Mutating a minibinder against an HTH arsR-type domain protein

The target is an HTH arsR-type domain-containing protein from Mycoplasmatota.

Target sequence: MNQDKAMMFKALSDENRLTILELLIQGETCGCTLIDKLPISQPTMTYHLNYLANAGLITSCKEGIWKKHHVDKAKIDELIDFLTALKTSEGTCRHD

Starting binder sequence: SEKEDAADELQDILMEMMAIAKKDPDFAEFHKALKKLAKIEDVKDAIKLAKILKKMVKSSPKMEKVFGKKVDKFLELLYFIEKNS

Every structure and binding outcome here is computed rather than measured.

With D8G/F74M/L78M installed, the binder is predicted to be inferior to the starting design, our first baseline. Gly8, in the binder's first helix, cannot keep Asp8's salt bridge to target Lys67. In the fourth helix, Met74 gives up Phe74's contact with target Trp66, while Met78 picks that ring up. Either loss could matter, but the mutations are not separated.

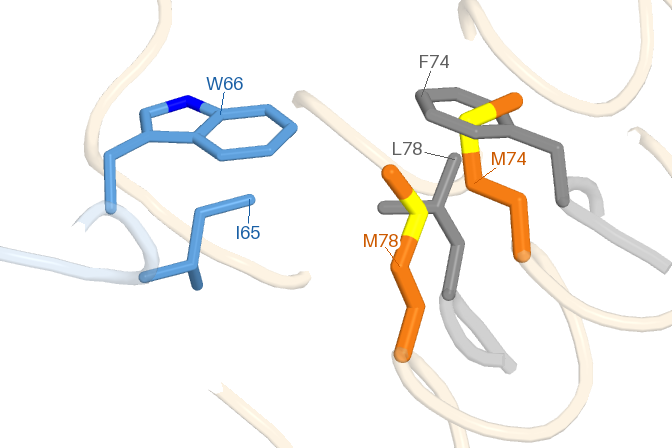
L78M and F74M near target Ile65 and Trp66, with old side chains in gray, new ones in orange and target residues in blue. Dashes in these pictures mark polar contacts in a single prediction; some don't hold up in repeat predictions, and the text doesn't count them.

It seems that I81T, placed in the baseline, is unfavorable to predicted binding. This fourth-helix residue only grazes target Ile65, before and after, but binder Leu10 and Gln11 lose touch with target Trp66. A smaller, polar side chain may support the neighboring helix less well.

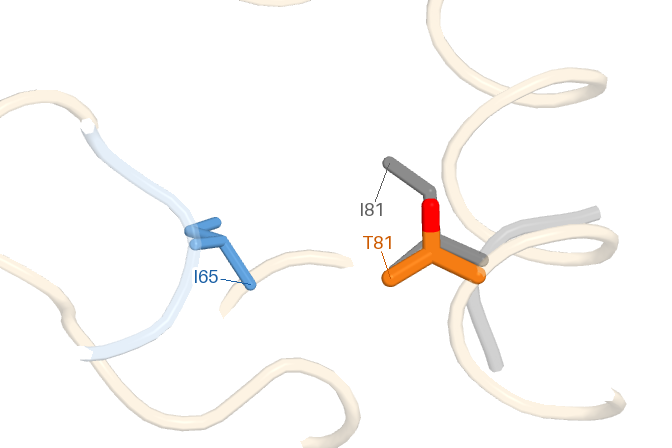
I81T beside target Ile65.

Q11E/E41L/K54S likely favors complex formation in the model, and becomes the baseline. Binder Gln11 lies against target Trp66 and Lys67, whereas Glu11 hydrogen-bonds to target His69 and the Gly31 backbone. In a binder loop, Leu41 sacrifices a salt bridge to target Lys68 but keeps the backbone hydrogen bond with Ile65. Third-helix position 54 has no steady target contact either way. This mutant alone cannot assign the credit.

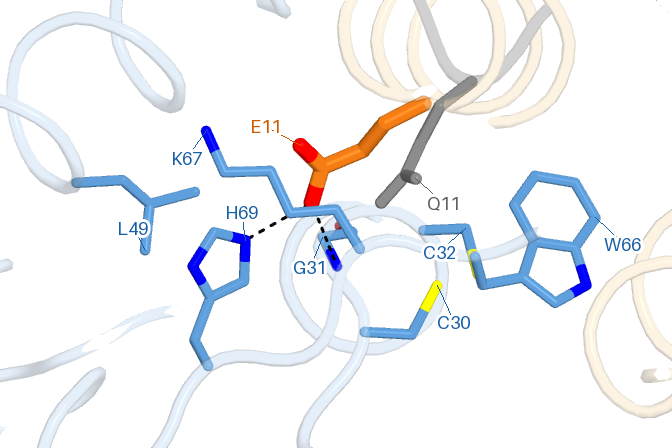
Q11E among target Gly31, Trp66, Lys67 and His69.

The A7E mutant is expected to bind about as avidly as the baseline, which stays. Binder Ala7 just brushes target Ile65, while Glu7 reaches Lys62 for a salt bridge. Binder Leu10 loses target Ile65 and Glu11 shifts from Gly31 toward Trp66 and Lys67, so the gains and losses may cancel.

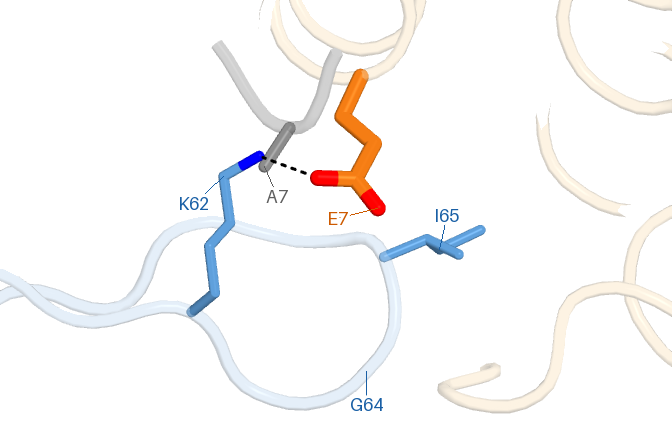
A7E near target Lys62, Gly64 and Ile65.

With A38E/I40S/L78Q installed, the predicted binder is far inferior. Glu38, in the second helix, keeps alanine's contact with target Cys32 and adds Cys30 and a salt bridge to Lys68. Ser40 retains its backbone bond to target Trp66, and Gln78 moves against Ile65. However, the backbone bond between binder Leu41 and target Ile65 disappears. Replacing three nonpolar residues with polar ones may unsettle the loop and its supports.

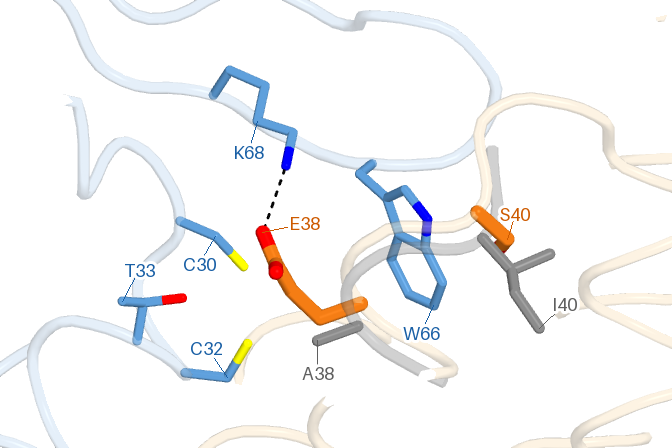
A38E and I40S near target Cys30, Cys32, Trp66 and Lys68.

I40V seems inconsequential for predicted binding and is not kept. This binder loop residue hydrogen-bonds to target Trp66 through its backbone, which a slightly shorter branched side chain presumably supports equally well.

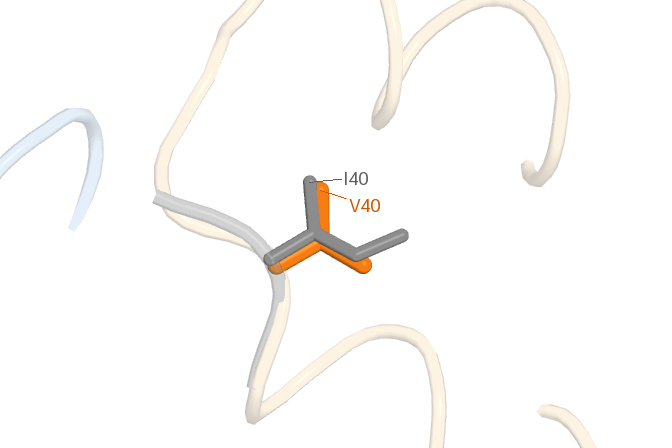
I40V, with no target residue close enough to draw.

D12I/M15E/F74N likely disfavors complex formation strongly, as the model finds no reliable docked arrangement. In the baseline, binder Asp12 hydrogen-bonds to target Gln42 and Thr46, Met15 nestles among Gly31, Ile35, Gln42 and Met45, and Phe74 touches Trp66. Isoleucine cannot make those side-chain bonds, and the other mutations put polar groups at greasy contacts. Any of them could be responsible.

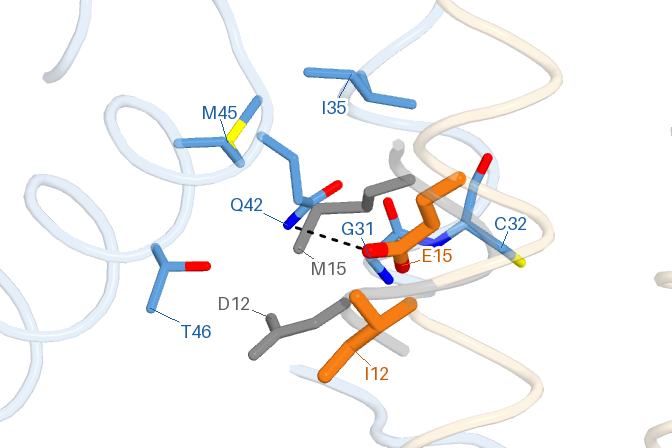
M15E and D12I near target Gly31, Ile35, Gln42, Met45 and Thr46.

The E11K mutant is predicted to bind much less avidly than the baseline. Binder Glu11's hydrogen bonds to target Gly31 and His69 give way to glancing contacts, and binder Asp12 loses target Gln42 and Thr46. A positive charge so close to target Lys67 is a plausible cause.

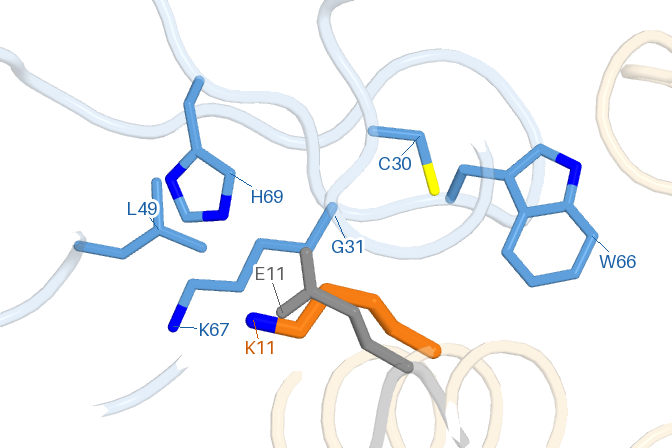
E11K near target Gly31, Trp66, Lys67 and His69.

With E11Q installed, the binder should be equivalent in the model, so Glu11 stays. Binder Gln11 rests against target Cys32, Trp66 and Lys67 and bonds to the Lys67 backbone. A negative charge therefore looks optional here. This reversion also suggests that the earlier triple mutant's gain owes more to E41L, K54S or both.

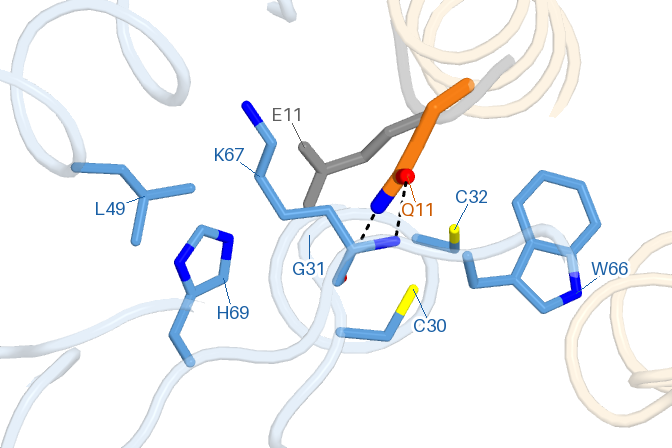
E11Q near target Gly31, Cys32, Trp66 and Lys67.

L10I/E11Q/L14M appears to make no difference to predicted binding, and the baseline stands. Along the binder's first helix, Ile10 keeps target Trp66 but loses Ile65, Gln11 again bonds to the Lys67 backbone, and Met14 takes over leucine's contacts with Cys32 and Trp66. These conservative swaps probably preserve the character of the surface.

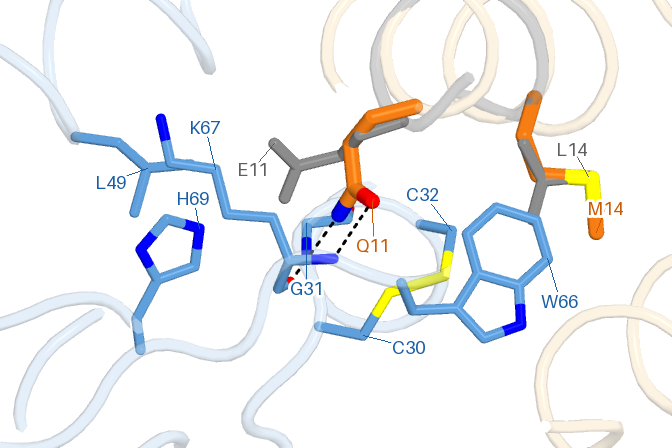
E11Q and L14M near target Cys32, Trp66 and Lys67.

D8W is predicted to disfavor complex formation heavily. Binder Trp8 lies against target Lys67 but cannot replace the aspartate's salt bridge, and binder Met18 loses target Cys32. Both mutants lacking Asp8 have fared poorly, which suggests that this lysine prefers an acidic partner.

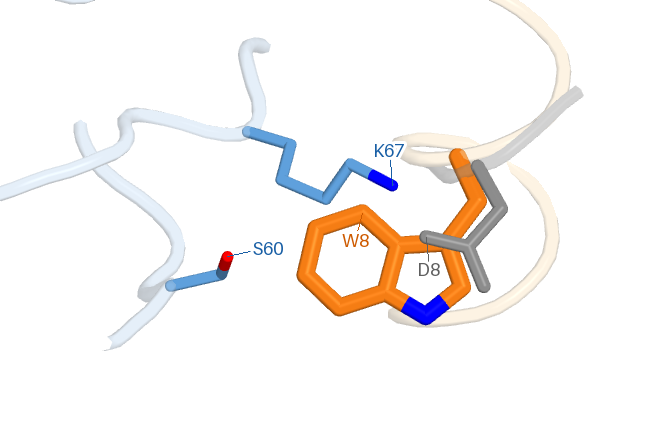
D8W near target Ser60 and Lys67.

The E11P/M15I/I81M mutant is expected to bind far less avidly, and yields no trustworthy model of the complex. Proline removes binder Glu11's hydrogen-bonding side chain and tends to disrupt helices. Branched Ile15 may fit poorly where methionine reaches target Ile35 and Met45, while Met81 replaces a residue that only skims Ile65. The proline is my main suspect, though it is not tested alone.

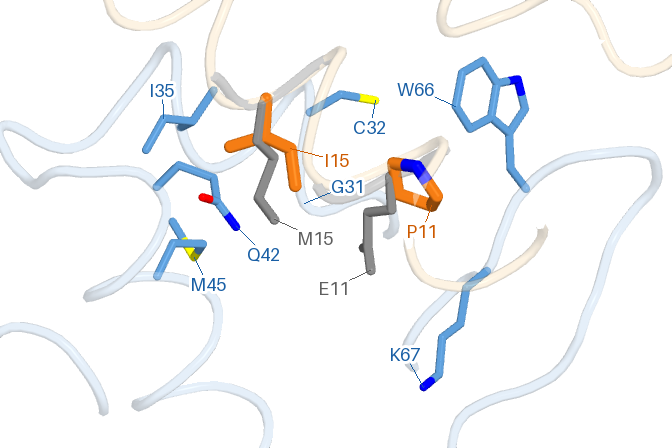
M15I and E11P near target Gly31, Ile35, Gln42, Met45, Trp66 and Lys67.

With L14F installed, the binder is predicted to be superior, and this becomes the baseline. Binder Phe14 touches target Cys32 and Trp66 just as leucine does, but its broader ring probably fills the space better. Binder Leu78 also settles against target Ile65, although the salt bridge from binder Lys35 to target Asp36 goes, as does Met18's contact with Cys32.

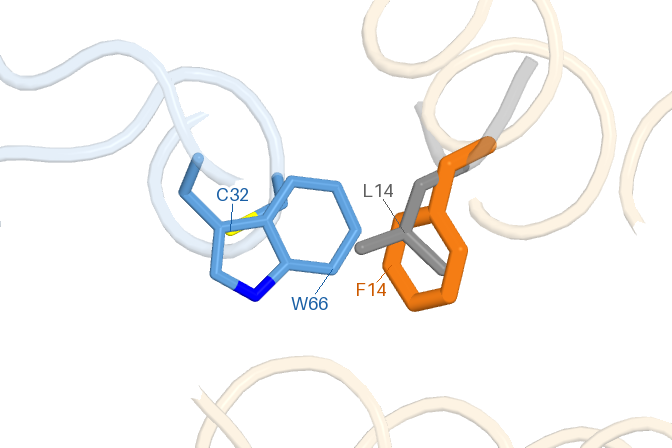
L14F beside target Cys32 and Trp66.

F14Y seems unfavorable to predicted binding. Binder Tyr14 keeps both target partners, Cys32 and Trp66, and the Lys35 salt bridge to target Asp36 returns, so the contacts don't explain the drop. The added hydroxyl may be costly to bury in this nonpolar spot.

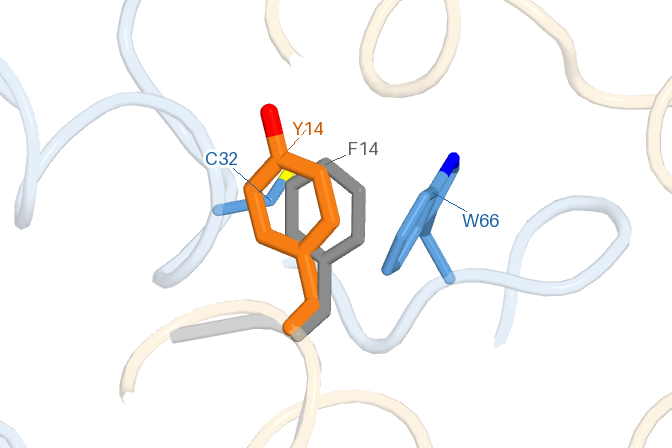
F14Y beside target Cys32 and Trp66.

E11K/F14L/E16D likely disfavors the modelled complex by a wide margin. Binder Lys11 again loses the glutamate's hydrogen bonds and only brushes target Trp66, Lys67 and His69. Leu14 still meets target Cys32 and Trp66 but undoes the previous gain, and Asp16 keeps Glu16's contact with Gln42. The other two mutations already have evidence against them, so we learn little about E16D.

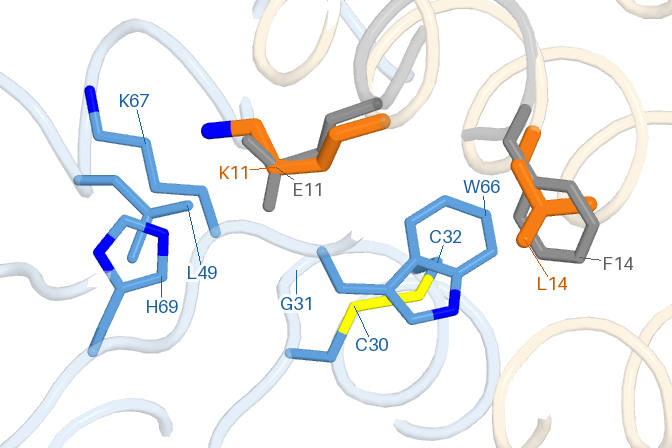
E11K and F14L near target Cys32, Trp66, Lys67 and His69.

The F14M mutant is expected to bind much as the baseline does, and Phe14 stays. Binder Met14 also covers target Cys32 and Trp66, though binder Ala38 loses Cys32 and Leu78 loses Ile65. Aromaticity seems unnecessary. Methionine has now roughly matched both leucine and phenylalanine in different backgrounds, so I would not rank these nonpolar residues too finely.

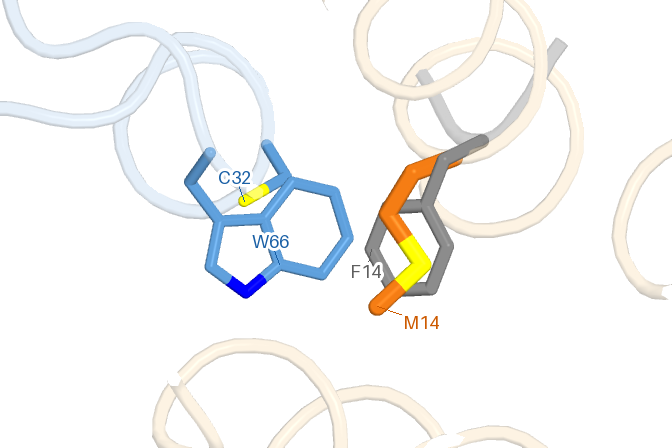
F14M beside target Cys32 and Trp66.

With A7E installed alongside Phe14, the predicted binder is superior and becomes the baseline. Binder Ala7 has no steady partner here, whereas Glu7 lies along target Lys62 and forms a salt bridge with it. Binder Glu11 trades its bonds to target Gly31 and His69 for Trp66 contact and a bond to the Lys67 backbone, and binder Met15 loses target Met45. The same mutation was neutral with Leu14, so the value of this charge pair apparently depends on the surrounding fit.

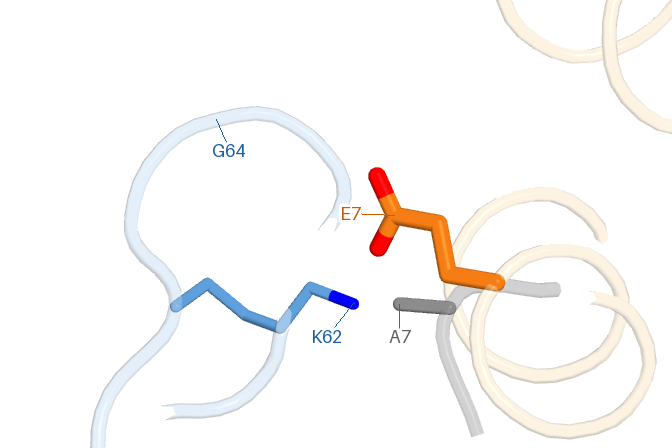
A7E near target Lys62 and Gly64.

E16T appears inconsequential for predicted binding and is not carried forward. Binder Glu16 leans on target Gln42, which the shorter threonine hardly reaches. That contact probably contributes little.

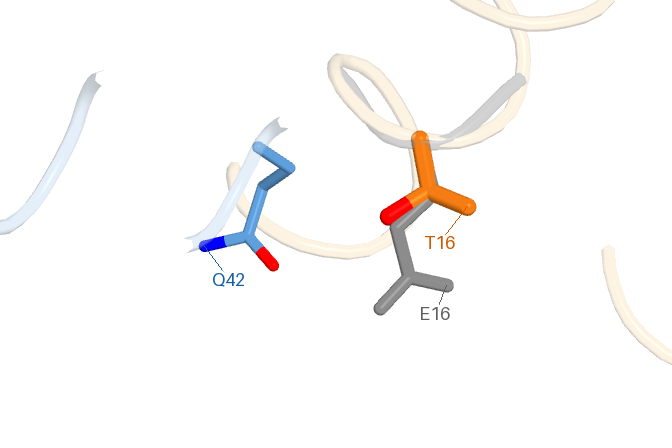
E16T beside target Gln42.

M15L likely disfavors complex formation in the model. Binder Leu15 keeps methionine's contacts with target Gly31, Ile35 and Gln42 and adds Cys32 and Met45, so lost partners are not the explanation. Flexible, unbranched methionine may simply fit this site with less strain.

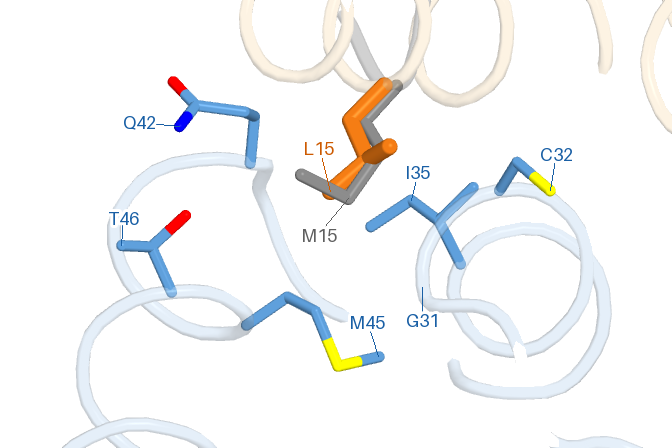
M15L among target Gly31, Cys32, Ile35, Gln42 and Met45.

The best design overall carries A7E/Q11E/L14F/E41L/K54S. It is predicted to bind far better than the starting design, with a confidently modelled interface.

Final binder sequence: SEKEDAEDELEDIFMEMMAIAKKDPDFAEFHKALKKLAKILDVKDAIKLAKILSKMVKSSPKMEKVFGKKVDKFLELLYFIEKNS

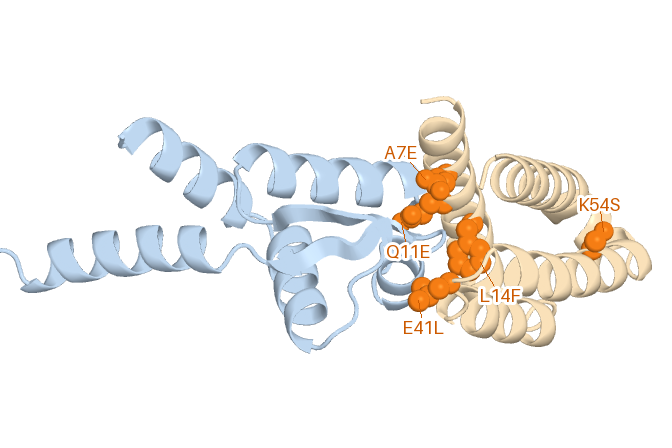
The final complex, with the target in pale blue, the binder in pale orange and side chains that differ from the start as orange spheres.

For this target, the predictions favor a first helix with a nonpolar center and acidic residues toward its start. Binder position 14 needs a sizeable nonpolar side chain, phenylalanine or methionine, against target Cys32 and Trp66, and position 15 prefers methionine against Gly31, Ile35 and Gln42. Binder Asp8 pairs with target Lys67, and Glu7 pairs with Lys62, with a benefit seen in the Phe14 background. Position 11 accepts glutamate or glutamine, and position 16 tolerates threonine.

The favored design also keeps backbone hydrogen bonds from binder residues 38, 40 and 41 to target Ile65 and Trp66. Binder Asp12 bonds to target Gln42, and Lys22 and His31 engage Asp36, though none of these is tested alone.

The predictions argue against lysine at binder position 11, tryptophan at 8, tyrosine at 14, leucine at 15 and threonine at 81. More tentatively, since the evidence comes from combined mutations, they discourage proline in the first helix and polar replacements at 15, 38, 40, 74 and 78.